# Mu-like prophage FluMu N-terminal domain: minibinder interface notes

The target is the Mu-like prophage FluMu N-terminal domain-containing protein from Rhodobacterales.

Target sequence: MKIAYEKHPVSKERKVELRGQGFKIIDARFDPDRKDGVAEQEPQSREEIAKLPKPAVVKWLKARGVEKPEGSVAELRDQLAELMFPNA

Starting binder sequence: SENGPVTEDDRELLRPSRVFVREHLDAGLTPADIREDLRELVEGPDDLRDVLRVARAVVREIRAQ

The two are predicted to dock like this:
């Protein structure tokens, strides 16, 4: 079994190619070897917040004083964005 | 089935799933949160079922420690 870690969105043509080669297609954020250190850095914009996985969003919400962050990742991202960048 | 044992074909999923599950549990998130997030990250229902099966086994592994 082979895994292809791909940045999303993945084009239709790329999906066909990877499926034809027998790959599972999983978002690059699931790759344990990714070289992206951005998740440990405080987000600097709403766009960066929109890319955060749920554990990272929860971490930053707790740092901002939210004791029990609850909700979907989309709701939590919106909450963090309003706390950090309220006029954007 | 996502409730079945981890198969040999699923072995490549173990390391990424262990990292992913630990990140969620360390943040205070639940197995339901893990499943919800995996639905966003995994393309296709057959692959999602395999990833969920491995993630469930990993949650049990970590909690047994």

All structures and binding outcomes on this page were computed from predicted interfaces; none has been measured.

## Helix 2 beside D27 and F30

The first variant carried the replacement L41M, on the binder's helix 2. Predicted binding was improved, so M41 entered the running best. L41 had packed on target D27 and shared a backbone-to-backbone hydrogen bond with it. M41 kept both contacts and also packed on target R29 and F30. The likely reason is reach: methionine's longer nonpolar side chain could cover more of this surface. Elsewhere, binder D37 gained a hydrogen bond to the backbone of target K54.

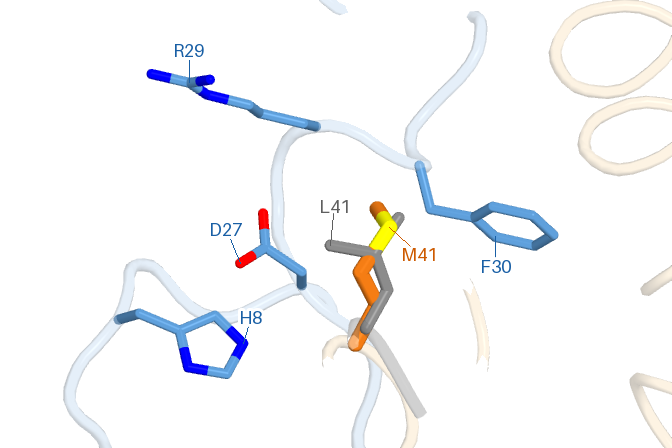
L41M on the binder, with the old side chain in gray, the new one in orange and target residues D27, R29 and F30 among those in blue. These views use one predicted model apiece and draw its polar contacts as dashes; only those that persist from model to model count as bonds in the text.

At the same position, the next variant made the replacement M41Q. Computed binding went down sharply, and the running best kept M41. Q41 still had the backbone hydrogen bond with target D27 and still packed on that residue, but the packing on R29 and F30 was gone. Glutamine is polar, so it was probably a poor substitute for methionine against the aromatic ring of F30. The backbone bond survived in all three versions of this position, so it does not account for the differences between them.

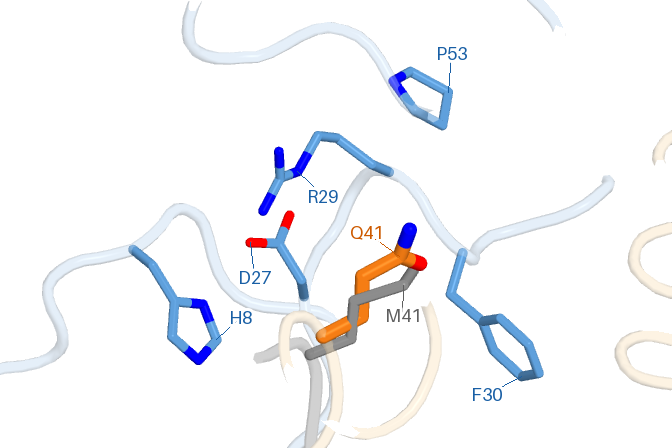
M41Q on the binder, shown with target residues D27, R29 and F30.

## Helix 1 near P55 and M1

H24V replaced a histidine on helix 1 that packed on target P55. Predicted binding was essentially unchanged, and the running best was not updated. V24 packed on the same proline, which may be why little was lost: both side chains can offer it a nonpolar surface. There were shifts further away. Binder A27 gained packing on target V58, and binder E43 gained a salt bridge with target R19, while binder D33 lost its packing and salt bridge with target K54.

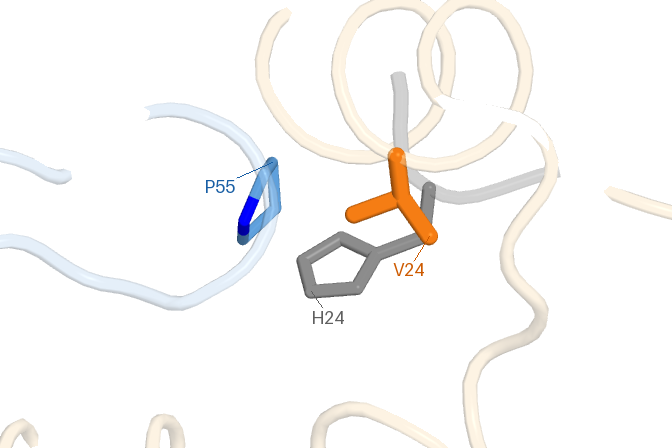
H24V on the binder, shown with target residue P55.

Further along helix 1, the replacement was D10F. This was predicted to weaken binding, so D10 stayed. The aspartate had only grazed target M1, and the phenylalanine made no lasting contact with the target at all. A large nonpolar side chain with no partner probably had little to contribute here. Binder D37 did gain packing on target K54, but the overall prediction was still poorer.

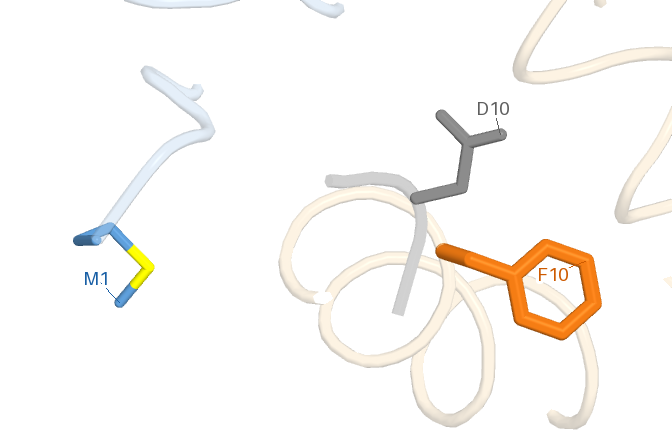
D10F on the binder, shown with target residue M1.

## Helix 2 facing K54

D37E lengthened an acidic side chain on helix 2. Computed binding stayed about level, and D37 was retained. The aspartate had packed on target P53 and hydrogen-bonded to the backbone of K54. The glutamate gave up both contacts and formed a salt bridge with target R29 instead. One plausible reading is that the new charge pairing made up for what was lost, since the negative charge still had a basic partner. Binder E40 also lost its salt bridge with target R77.

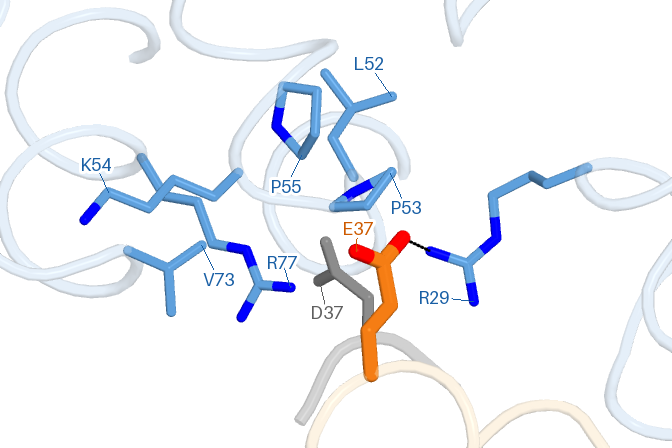
D37E on the binder, shown with target residues R29, P53 and K54 among others.

In the following variant, D33I replaced another acid on helix 2. Predicted binding was reduced, and the running best kept D33. Both side chains packed on target K54, but only the aspartate formed a salt bridge with it. Isoleucine has no charge to offer a lysine, which probably counted against it. Some doubt remains, because the earlier H24V variant lost this same salt bridge without a clear predicted penalty. Binder D37 partly filled the gap with its own salt bridge to K54, though its hydrogen bond to the K54 backbone disappeared.

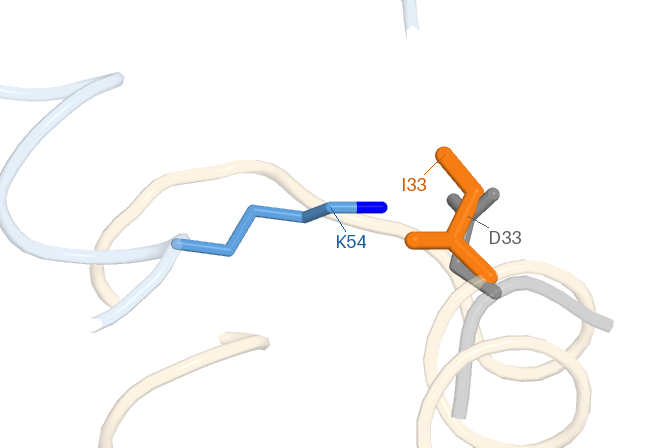
D33I on the binder, shown with target residue K54.

## Helix 2 against F30

Three replacements came together in the next variant: G4E + S17T + L38I. It was predicted to strengthen binding by a large margin, and all three were carried forward. Position 4 had no steady target contact before or after, and position 17 only brushed target F30 in both versions. L38 had packed on F30, while I38 touched it lightly. Elsewhere, binder E36 gained a salt bridge with target K54 and a hydrogen bond to the backbone of V73, while binder E43 lost its backbone pairing and packing with target I25. This variant alone could not show which replacement mattered.

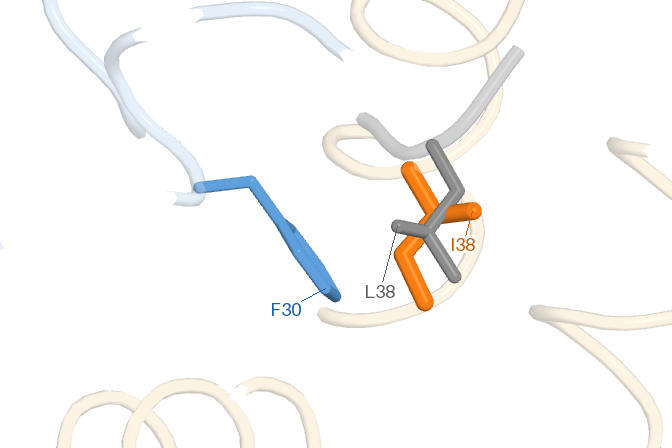
L38I, one of three replacements in this variant, shown with target residue F30.

I38L then reversed one of the three, leaving E4 and T17 in place. Predicted binding was much reduced, and I38 remained in the running best. This isolates position 38 as important in this background, although the separate effects of G4E and S17T remain unknown. L38 packed on target F30 more fully than I38 had, yet binder M41 and V51 both lost their packing on that ring. The two side chains are equally nonpolar and similar in size, so the difference probably lies in shape and in how well the neighbors can share F30.

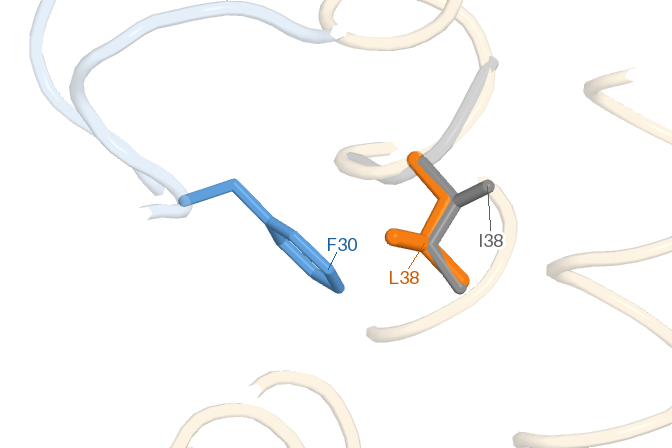
I38L on the binder, shown with target residue F30.

## Revisiting P55, then the charged positions

H24V was tried again, now on the updated running best. This time computed binding fell steeply, and H24 was kept. V24 still packed on target P55, binder L29 gained packing on V58, and binder E43 regained its contacts with I25. The listed contacts therefore do not explain the drop. The same replacement had been close to neutral earlier, so its predicted effect depends on the rest of the binder.

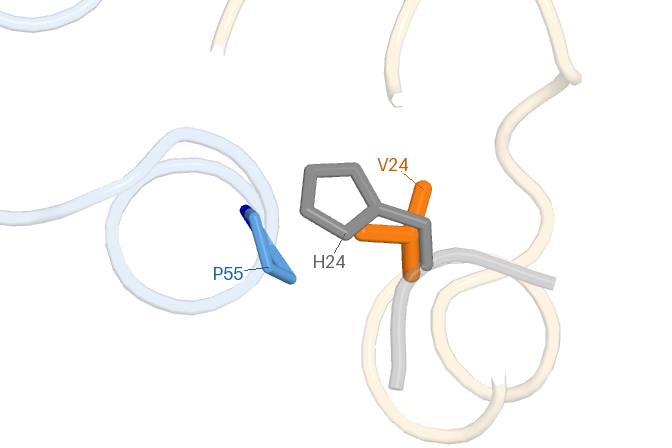
H24V on the updated binder, shown with target residue P55.

The next variant combined R15L + E36Q + D47E. Predicted binding was far weaker, and none of the three was adopted. In the running best, R15 paired with target D33, E36 with K54, and D47 with both R19 and K24. The model no longer placed this variant reliably on the target, so its individual contacts cannot be interpreted. Two of the replacements removed a charge that had a partner, which may have contributed, but the blame cannot be divided among the three.

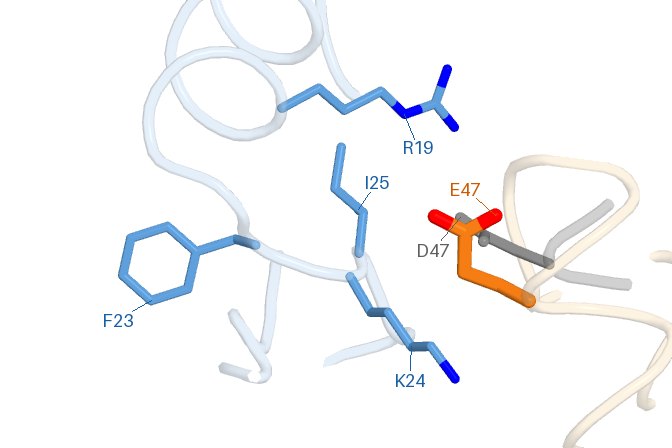
D47E, one of three replacements in this variant, shown with target residues R19 and K24 among others.

R15K + E36D + E43Y changed three charged positions at once. Computed binding went down, and the running best was unchanged. K15 preserved the packing on target P32 and the salt bridge with target D33. D36 lost every steady contact, perhaps because aspartate is shorter than glutamate. Y43 gained contacts with target H8 and I25 but gave up the salt bridge with target K15. The combination does not show how much each replacement cost.

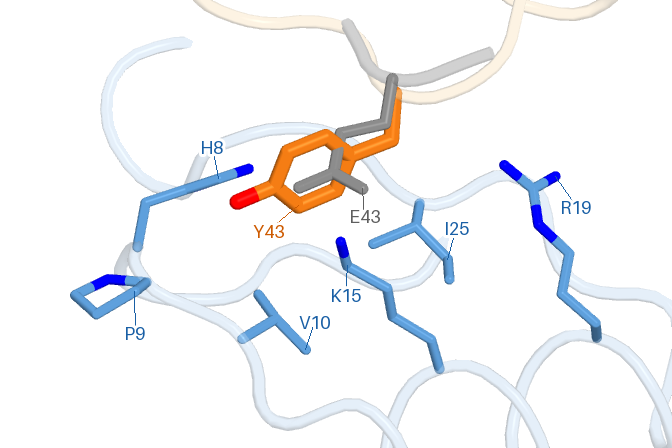
E43Y, one of three replacements in this variant, shown with target residues H8, K15, R19 and I25 among others.

R15K was then tried alone. It too was predicted to weaken binding, so R15 stayed. Lysine kept the positive charge, the packing on target P32 and the salt bridge with target D33, and binder E43 even regained contacts with I25. Nothing in these contacts accounts for the loss. They show only that preserving the charge was not enough.

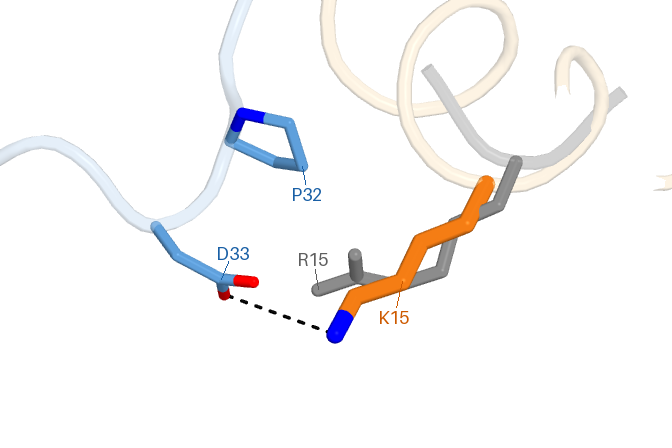
R15K on the binder, shown with target residues P32 and D33.

## Helix 1 against F30 and P55

F20W exchanged one aromatic side chain for a larger one on helix 1. Predicted binding was about the same, and F20 was retained. W20 packed on target F30, as F20 had, and added packing on P53. Keeping an aromatic side chain against F30 probably preserved the main contact. Binder E36 lost its contacts with target K54 and V73, which may have offset the gain.

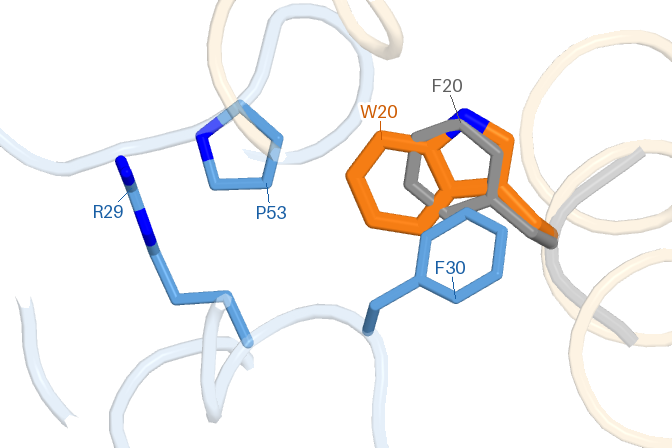
F20W on the binder, shown with target residues F30 and P53 among others.

A27V enlarged a small side chain on the same helix. Computed binding dropped heavily, and A27 was kept. V27 still packed on target P55 and added V58, so direct contact increased. Valine's extra bulk may have fitted poorly here. Binder E36 again lost its contacts with K54 and V73, but the same loss accompanied F20W without a clear penalty, so it is not a sufficient explanation.

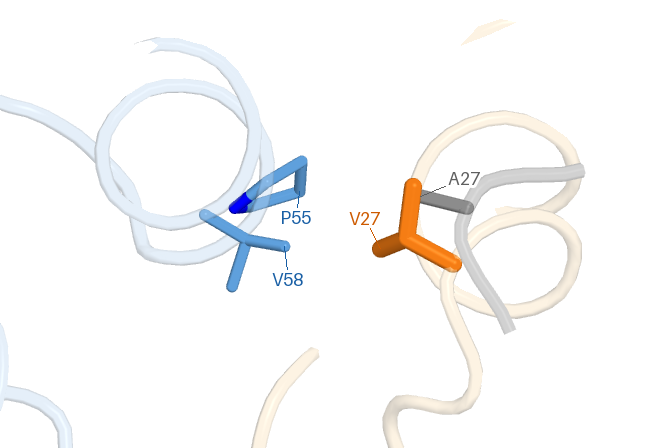
A27V on the binder, shown with target residues P55 and V58.

## Helix 2 at K54 and V73

E36R reversed a charge on helix 2. It was predicted to weaken binding severely, and E36 remained. The glutamate had formed a salt bridge with target K54, packed on V73 and hydrogen-bonded to the V73 backbone. The arginine held none of these contacts, probably in part because its positive charge is repelled by the lysine. Nearby, binder D33 lost its packing on K54, and D37 lost its contacts with P53 and the K54 backbone.

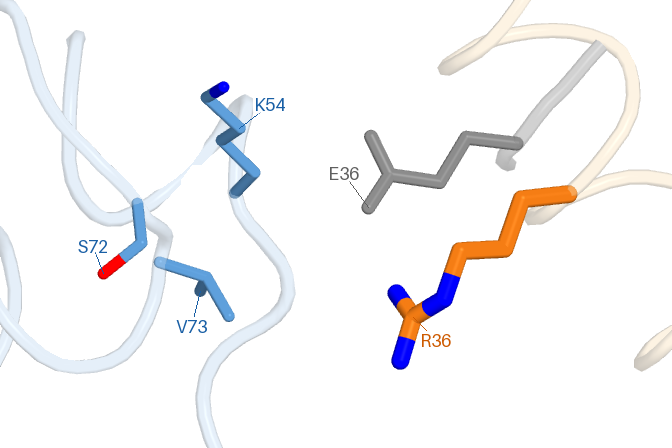
E36R on the binder, shown with target residues K54, S72 and V73.

## The loop beside R19

G44D added an acidic side chain to the loop after helix 2. Predicted binding was improved, and D44 joined the running best. G44 had barely met target R19, whereas D44 formed a salt bridge with it. The gain fits simple charge complementarity: a negative side chain was placed beside a positive one.

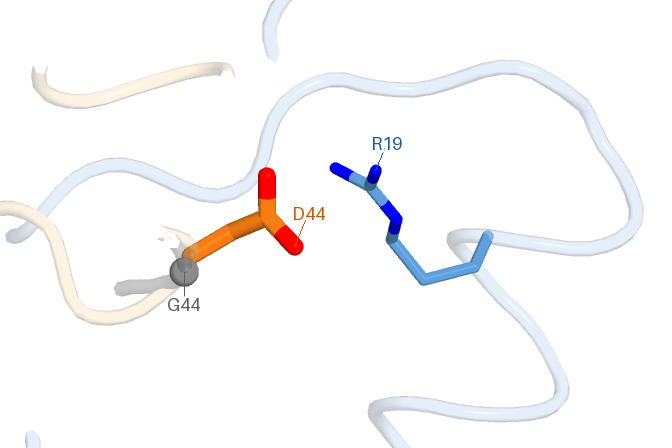
G44D on the binder, shown with target residue R19.

This last running best was the overall best design, carrying G4E, S17T, L38I, L41M and G44D. Its predicted binding was far better than that of the starting design.

Final binder sequence: SENEPVTEDDRELLRPTRVFVREHLDAGLTPADIREDIREMVEDPDDLRDVLRVARAVVREIRAQ

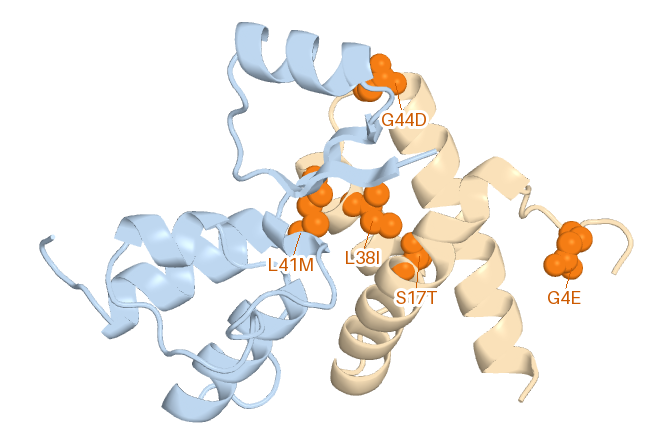
The whole final complex, with the target in pale blue, the binder in pale orange and the side chains that differ from the start shown as orange spheres.

## What this target wants from a binder

The predictions favor a nonpolar center ringed by matched charges. Around target F30, they favor an aromatic side chain at binder position 20, where phenylalanine and tryptophan scored alike, and methionine at 41, ahead of leucine and well ahead of glutamine. Isoleucine is preferred to leucine at 38 in the later background. Near P55, alanine is the safer choice at 27, and histidine at 24, although valine at 24 was costly only in the later background.

The target's basic residues call for acids on the binder. Glutamate at 36 suits K54 and V73, and arginine there should be avoided. Aspartate is favored over isoleucine at 33, either acid is acceptable at 37, and aspartate at 44 suits R19. On the opposite side of the charge pattern, arginine at 15 is favored over lysine near target D33, for reasons the contacts do not reveal. A phenylalanine at 10, where it finds no partner, is best avoided.

Some questions stay open. G4E and S17T were never separated, and E36Q, E36D, D47E and E43Y appeared only in combinations that did worse. A contact count is also a poor guide: several replacements added contacts and still weakened predicted binding.